# Reviewing a nanobody interface with a bacterial NUDIX protein

The starting design was a 126-residue nanobody modelled against a bacterial NUDIX domain-containing protein. All structures here were computed, and the binding outcomes are predictions drawn from them, not measurements.

Target: MSETHTEARAATRDLVAAIDPLDDTEARHRAQVLDWIDSGAPLWRTAKPATPPMHLVSYAVVIDPAVEHALLVDHRLAGLWLPTGGHIEPGEHPTTTARRELAEELGIHPDPHHAFGDQPVLVTVTETVGDVTTHHDVSLWYAFTTPTDTEIRPDRGEFADTCWWPIEQITHGPGTRFDPHLPRFLAKLVGGAA

Starting design: QVQLVESGGGLVQAGGSLRLSCAVSGRTDSIHAVGWFRQAPGKEREFVAGIFWDVGRTYVADSAKGRFTISRDNAKNSVYLQMDSLKPEDTALYYCAANVPKGYSRIDDESDYKYWGQGTQVTVSS

In silico complex, binder last:
Amino acid sequence: MSETHTEARAATRDLVAAIDPLDDTEARHRAQVLDWIDSGAPLWRTAKPATPPMHLVSYAVVIDPAVEHALLVDHRLAGLWLPTGGHIEPGEHPTTTARRELAEELGIHPDPHHAFGDQPVLVTVTETVGDVTTHHDVSLWYAFTTPTDTEIRPDRGEFADTCWWPIEQITHGPGTRFDPHLPRFLAKLVGGAA
Amino acid sequence: QVQLVESGGGLVQAGGSLRLSCAVSGRTDSIHAVGWFRQAPGKEREFVAGIFWDVGRTYVADSAKGRFTISRDNAKNSVYLQMDSLKPEDTALYYCAANVPKGYSRIDDESDYKYWGQGTQVTVSS
């Protein structure tokens, strides 16, 4: 393992360890992720199918300064309204991934949300049990801020649309259109921003 | 607790057509998408076509675009793959599969599919 990978592992571990869990679910996910990192397992996806089967993802959730709306994309292949994000590349710091994805997918460079800065708001572990393999997405959820009138240049090949969703509609509306953890992220952010 | 059963496979001449069916039963309220995958002998399994269960948006792999159509019958909880202009290269074991809603999943990625059928054989003779 290279020195760059060793540094990225240590940085990721420190970010996860510093998370104050929202609920019992996040406490369990945080512990699982720390154990996984401490095991020496590979952290970064390098191939399809999901290889390694447990690997890092970064979400970059963009909100307006009043913390009333979240910018989501209608992701064509996922069929869900999602924040910007993607797999963390080998040796890449999770914050670097979040910024890179925002620039690539939306053409924007928003500031980190002041309440959390470069610290992830939420950690989640999502399990998919497939035909032959089980895999896990370990997601680090970051908050960023930009005004709702910011020019956005979305990747129209990947996204059918973009929309500033009222946070109340995400947290209190039907949950089948969003990542199941997005309402939890927003509740934690709103509670922390108050 | 979702079961998928494929039917409609068989032997057909090149240029012909077949309609595959995928009967979906069990906890169908948990399904986000249904996909068709195929595996030819000695090859890796590949995505053919998929449909989002509720909204009905579809995707077809480049190798089948213009020739294959995927659709859903809501009343019967069935998904169909209409295969037209068949070629010998389409010879494969065809599987239907279903996934559940989650983050950055992809309709064309087999590793995102939780439930799988047993497969139905399609053979296209020249």
């Amino acid at each position: 393992m290279s020195e760059t990978h060793t540094e990225a592992r240590a940085a990721t571990r420190d970010l996860v360890a510093a998370i104050d869990p929202l609920d019992d679910t996040e406490a369990r996910h945080r512990a699982q992720v720390l154990d996984w990192i401490d095991s020496g397992a590979p952290l970064w996806r390098t191939a399809k199918p999901a290889t390694p089967p447990m690997h890092l993802v970064s979400y970059a959730v963009v909100i307006d300064p009043a913390v009333e709306h979240a910018l989501l994309v209608d992701h064509r292949l996922a069929g869900l309204w999602l924040p910007t994000g993607g797999h963390i590349e080998p040796g890449e710091h999770p914050t670097t991934t979040a910024r890179r994805e925002l620039a690539e997918e939306l053409g924007i460079h928003p500031d980190p949300h002041h309440a959390f800065g470069d610290q992830p708001v939420l950690v989640t572990v999502t399990e998919t049990v497939g035909d032959v393999t089980t895999h896990h997405d370990v997601s680090l959820w970051y908050a960023f801020t930009t005004p709702t009138d910011t020019e956005i240049r979305p990747d129209r090949g990947e996204f059918a649309d973009t929309c500033w969703w009222p946070i109340e509609q995400i947290t209190h509306g039907p949950g089948t259109r969003f990542d199941p953890h997005l309402p939890r992220f927003l509740a934690k952010l709103v509670g922390g921003a108050a | 607790q979702v079961q998928l059963v494929e039917s409609g496979g068989g032997l057909v001449q090149a240029g012909g057509s077949l309609r595959l069916s995928c009967a979906v039963s069990g906890r169908t309220d948990s399904i986000h998408a249904v996909g068709w995958f195929r595996q030819a002998p000695g090859k890796e399994r590949e995505f053919v076509a998929g449909i989002f269960w509720d909204v009905g948006r579809t995707y077809v792999a480049d190798s089948a675009k213009g020739r294959f159509t995927i659709s859903r019958d809501n009343a019967k909880n069935s998904v169909y793959l209409q295969m037209d202009s068949l070629k010998p290269e389409d010879t494969a074991l065809y599987y239907c599969a279903a996934n559940v809603p989650k983050g950055y999943s992809r309709i064309d990625d087999e590793s995102d599919y939780k439930y799988w059928g047993q497969g139905t054989q399609v053979t296209v003779s020249s």

Numbering runs sequentially along each chain, without an antibody scheme. The nanobody's CDR1 and CDR2 lay against the target loop around Leu77 and Ala78, while its Arg57 paired with target Asp74. CDR3 reached the strands bearing target Tyr59 and Gly85, and framework Arg45 and Trp116 met target Asp131. Each mutant was built from and compared with the best design so far, called the reference.

## 1. G103Q and K114Y

The backbone of binder Gly103 hydrogen-bonded to target Asp179, and Lys114 grazed target Val129. In this mutant, predicted recognition was far poorer than in the reference. Gln103 reached target Tyr59, Ser139 and Asp179, and Tyr114 met Thr128, His135 and Asp131. However, binder Tyr104 lost its backbone bond to target Tyr59 and Arg45 its salt bridge to Asp131, suggesting that the added bulk displaced CDR3.

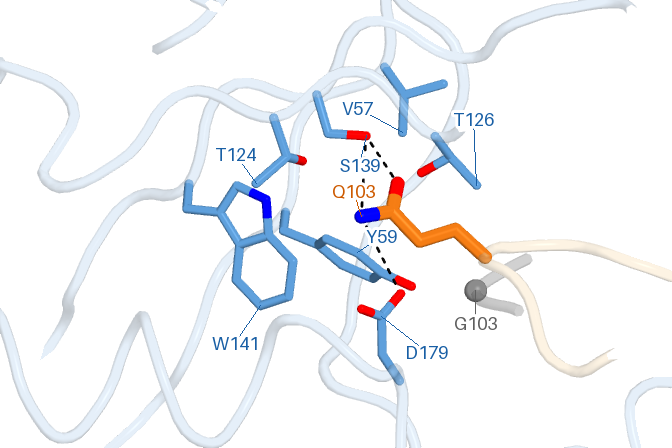
G103Q near target Tyr59, Ser139 and Asp179, with the old side chain gray, the new one orange and target residues blue. Here and below, any dashes link polar atoms that lie close in one sampled model; the text counts only contacts that most of the models share.

## 2. P101D and R106I

Binder Pro101 brushed target Pro180, while Arg106 rested on target Leu77, near the like charge of Lys48. Against the reference, the pair was predicted to be weaker. Asp101 met target Thr128 and Ile106 covered Leu77 and Ala78, but binder Lys102 slipped off Thr126. Losing proline's rigidity may have outweighed any relief of charge repulsion.

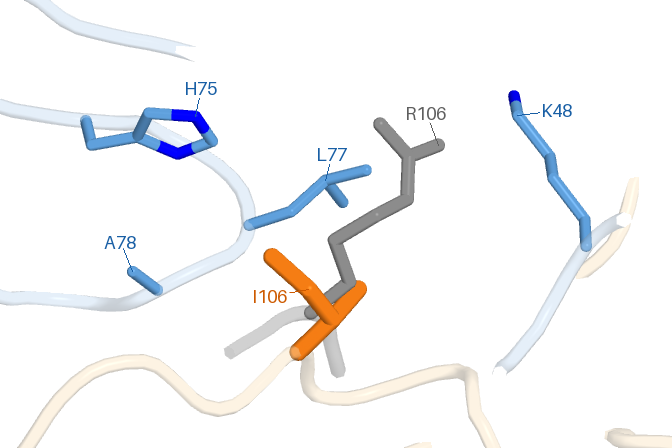
R106I beside target Lys48, His75, Leu77 and Ala78.

## 3. Y104S and D109G

Binder Tyr104 nestled among target Tyr59, His75, Leu82, Thr84 and Gly85, hydrogen-bonding to the backbone of Pro83 and Gly85. Binder Asp109 formed a salt bridge with target Arg45. With both changes, modelled binding came out much weaker, and no reliable pose emerged. Serine probably left the pocket empty, although glycine also removed a charge.

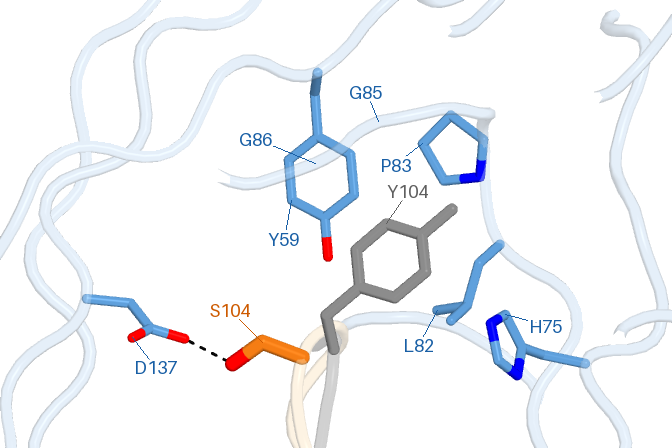
Y104S among target Tyr59, His75, Leu82, Pro83 and Gly85.

## 4. G103D and R106L

Binder Gly103 bonded to target Asp179, and Arg106 leaned on target Leu77. Changing them together greatly worsened predicted binding. The mutant could not be placed with confidence. An aspartate beside target Asp179 would plausibly be both crowded and repelled, but the leucine may have contributed.

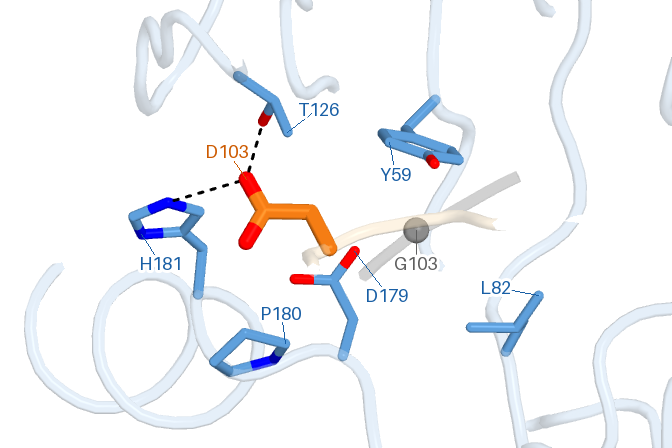
G103D near target Tyr59, Leu82 and Asp179.

## 5. R106W and S111N

Binder Arg106 touched target Leu77, and the backbone of Ser111 bonded to target His135. This mutant was expected to bind far more weakly than the reference. Trp106 spread across target His75, Leu77 and Ala78, while Asn111 met Pro49 and bonded to Thr133. Binder Tyr104 left target Thr84 and Asp109 lost its salt bridge, perhaps because the large ring shifted CDR3.

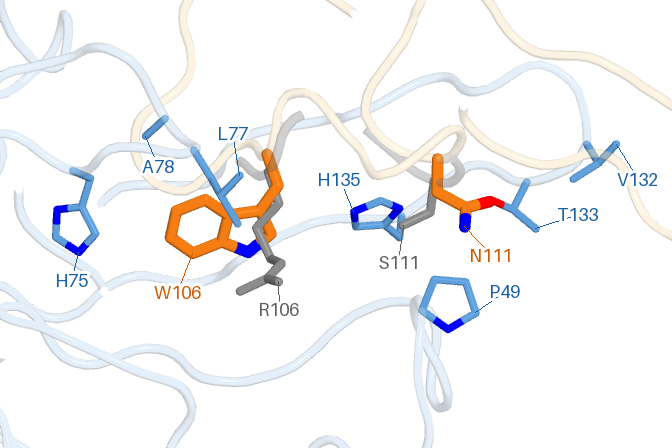
S111N and R106W with target Pro49, His75, Leu77, Ala78 and Thr133.

## 6. F52Y and K114I

Binder Phe52 lay against target Leu77, Ala78 and Gly79, whereas Lys114 hardly reached target Val129. With these changes, the models suggested, the target would be held much more weakly. No dependable pose resulted. A hydroxyl might fit poorly against that snug loop, though the isoleucine could equally have been responsible.

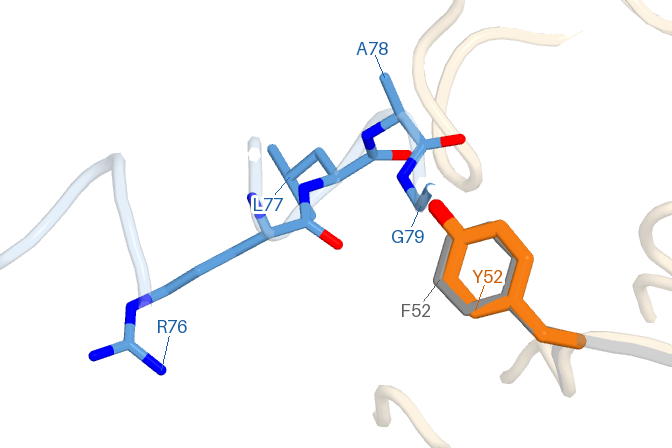
F52Y laid onto the earlier design's pose, beside target Arg76, Leu77, Ala78 and Gly79.

## 7. Y104S and I107Y

Binder Tyr104 filled the pocket by target Tyr59 and Gly85, while Ile107 held target Leu77 through packing and a backbone-to-backbone hydrogen bond. Predicted recognition was far poorer than in the reference, and the pose was unresolved. A second large loss involving Ser104 suggested that the pocket needed a longer side chain, although serine was never tested alone.

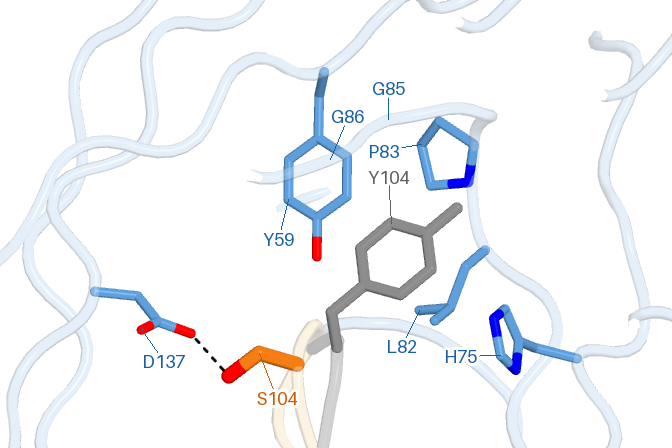
Y104S amid target Tyr59, Leu82, Gly85 and Gly86.

## 8. G103L

Binder Gly103 contacted target Asp179 through its backbone. Against the reference, G103L was computed to be much weaker, with no convincing pose. This change stood alone, and it matched the results with glutamine and aspartate. The position probably needed glycine's small size or backbone freedom.

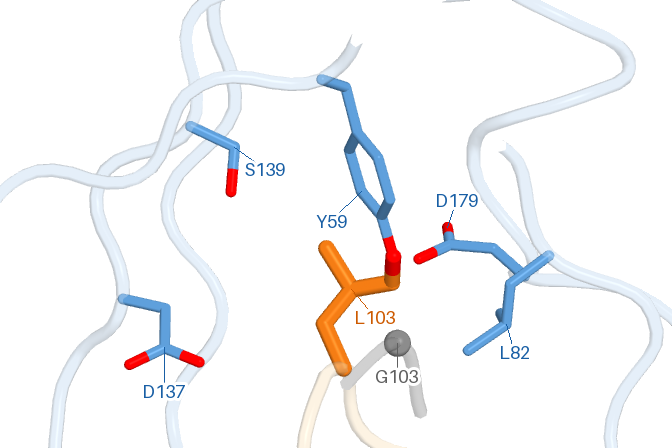
G103L near target Tyr59, Leu82, Ser139 and Asp179.

## 9. Y113W

Binder Tyr113 only skimmed target Thr128, Val129 and Gly130. With Y113W, predicted binding came out far below the reference's, and no trustworthy pose was found. Such light contacts did not explain the loss; the tyrosine may have supported CDR3's own shape.

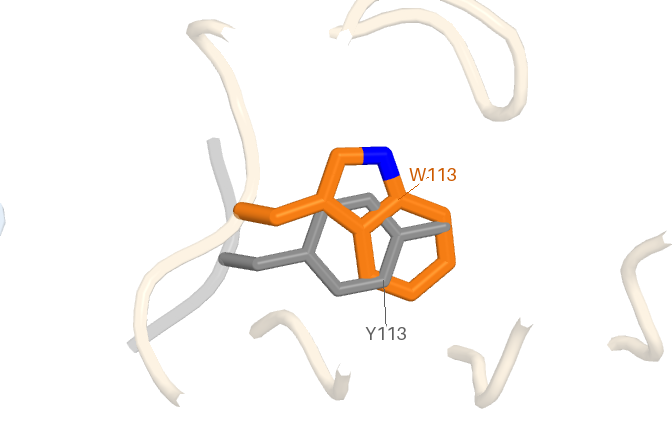
Y113W, with no target residue close enough to be drawn.

## 10. H32N and K114N

Binder His32 bonded to the backbone of target Ala78 and lay against Gly79 and Leu80, while Lys114 grazed target Val129. The pair greatly worsened modelled binding. Asn32 kept the hydrogen bond but not the packing. Asn114 met target Thr128 and bonded to Val129, while binder Arg45 lost its salt bridge. Either the missing ring or the replaced lysine could have been the cause.

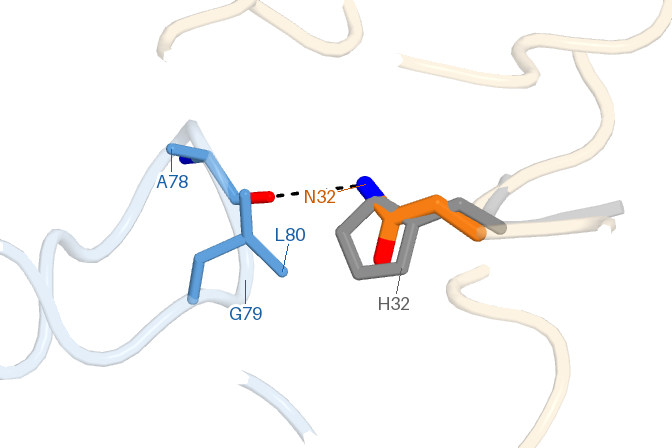
H32N beside target Ala78, Gly79 and Leu80.

## 11. Y59V and S105W

The binder's Tyr59 rested on target Leu77, and its Ser105 lightly touched Leu77 and Ala78. Binding was expected to be weaker than the reference's. Val59 kept its contact, and Trp105 engaged target Ala78 and Leu80. Yet binder Gly103 lost its bond to target Asp179 and Tyr104 left His75, so the tryptophan may have pushed its neighbours aside.

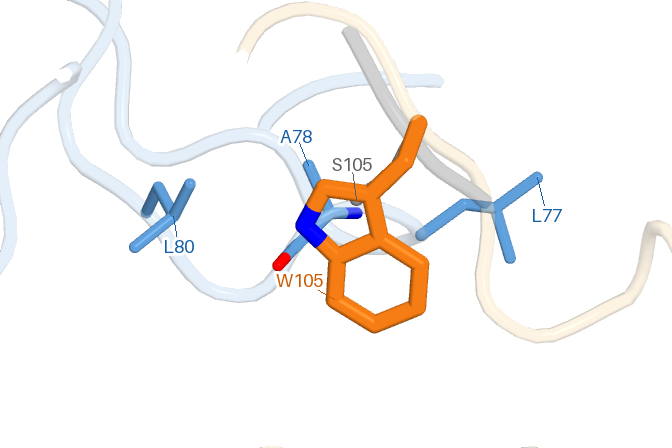
S105W against target Leu77, Ala78 and Leu80.

## 12. Y104R

Binder Tyr104 occupied the pocket lined by target Tyr59, His75, Leu82, Thr84 and Gly85. With Y104R, the target was predicted to be held more tightly, and this mutant became the reference. Arg104 still lay against target Tyr59 and Gly85, kept the bonds to the Pro83 and Gly85 backbone, and added a salt bridge to Glu105. Arginine probably offered the reach that serine lacked, plus a complementary charge. Elsewhere, binder Tyr113 gained a backbone bond to target Asp131, while Lys102 let go of Thr126 and Thr128.

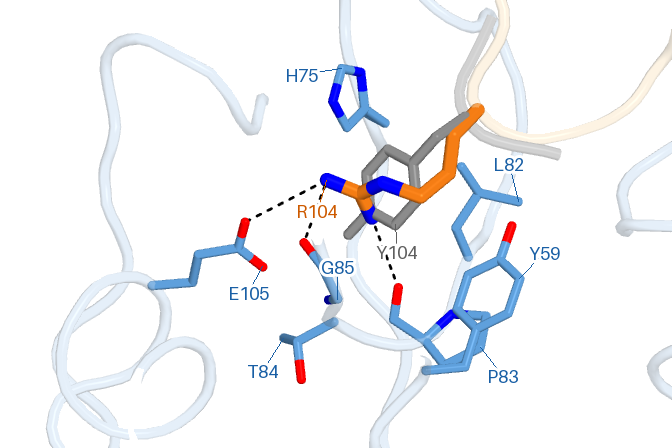
Y104R among target Tyr59, Pro83, Gly85 and Glu105.

## 13. K102R and D112S

In the new reference, binder Lys102 lay on target Leu80, while Asp112 touched target Thr128 and bonded to His135. Predicted recognition improved, and both changes were carried forward. Arg102 kept Leu80 and also reached target Thr176, bonding to its backbone, whereas Ser112 made little contact. Arginine's broader hydrogen-bonding tip was a plausible reason, though the changes were not separated.

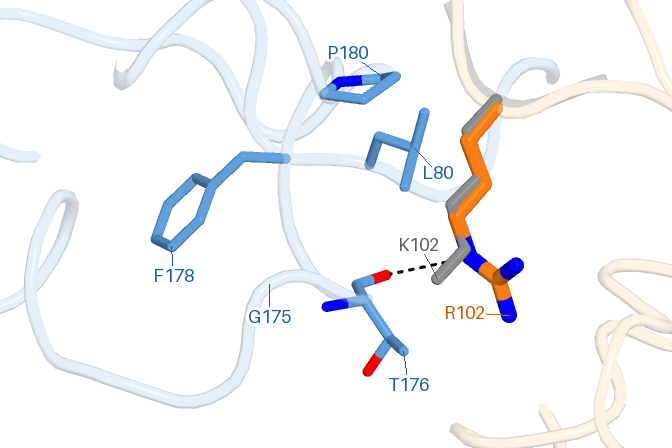
K102R near target Leu80, Thr176 and Phe178.

## 14. V55T and Y59H

Binder Val55 brushed target Arg177, and the binder's Tyr59 now contacted target Arg76 and Leu77, bonding to the Arg76 backbone. Against the reference, this pair was predicted to be stronger, and it was kept. Thr55 made no lasting contact, and His59 retained only Leu77. The contacts did not explain the gain.

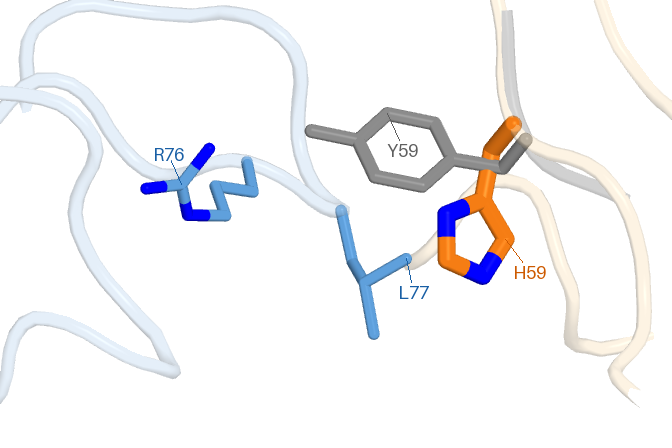
Y59H beside target Arg76 and Leu77.

## 15. S111N

Binder Ser111 now sat loosely near target Pro49, Thr133, His135 and the Thr128–Gly130 stretch. With S111N, modelled binding came out about equal, so the reference stayed. Asn111 met target Pro49 and bonded to Thr133 without evident benefit. This pointed to R106W as the likelier cause of the loss in mutant 5, although the backgrounds differed.

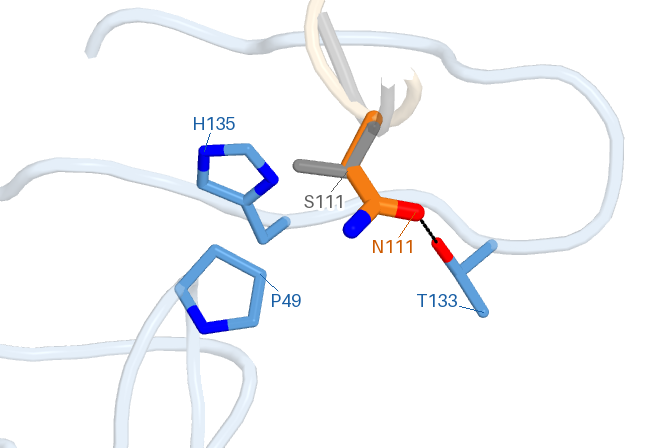
S111N near target Pro49, Thr133 and His135.

## What the target favored

The best design was mutant 14, carrying V55T, Y59H, K102R, Y104R and D112S. Its interface was confidently modelled, and its predicted binding was far stronger than the start's.

Final design: QVQLVESGGGLVQAGGSLRLSCAVSGRTDSIHAVGWFRQAPGKEREFVAGIFWDTGRTHVADSAKGRFTISRDNAKNSVYLQMDSLKPEDTALYYCAANVPRGRSRIDDESSYKYWGQGTQVTVSS

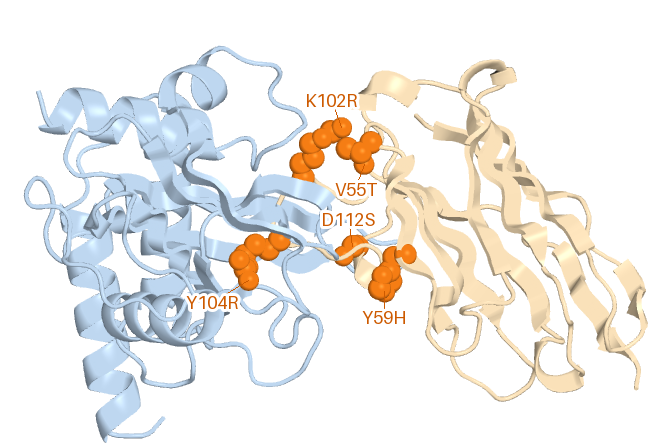
The final complex, with the target pale blue, the binder pale orange and side chains differing from the start as orange spheres.

The predictions favored a long, hydrogen-bonding side chain at binder position 104, against target Tyr59 and Gly85. Arginine did best, although its salt bridge to Glu105 did not persist in the final model. They also favored glycine at 103 and, alongside Ser112, an arginine at 102 reaching target Leu80 and Thr176.

Around the target's Leu77–Leu80 loop, the favored design kept the rings of His32 and Phe52 and the packing of His59, Arg106 and Ile107. Binder Arg57 and Arg45 complemented target Asp74 and Asp131, while Tyr113 and Lys114 made backbone bonds to Asp131 and Val129.

The predictions argued against a side chain at 103 and tryptophan at 113. Less directly, since these changes came in pairs, they disfavored serine at 104, tryptophan at 105 and replacing Arg106 or Lys114. Added contacts often accompanied weaker predicted binding when established ones were disturbed.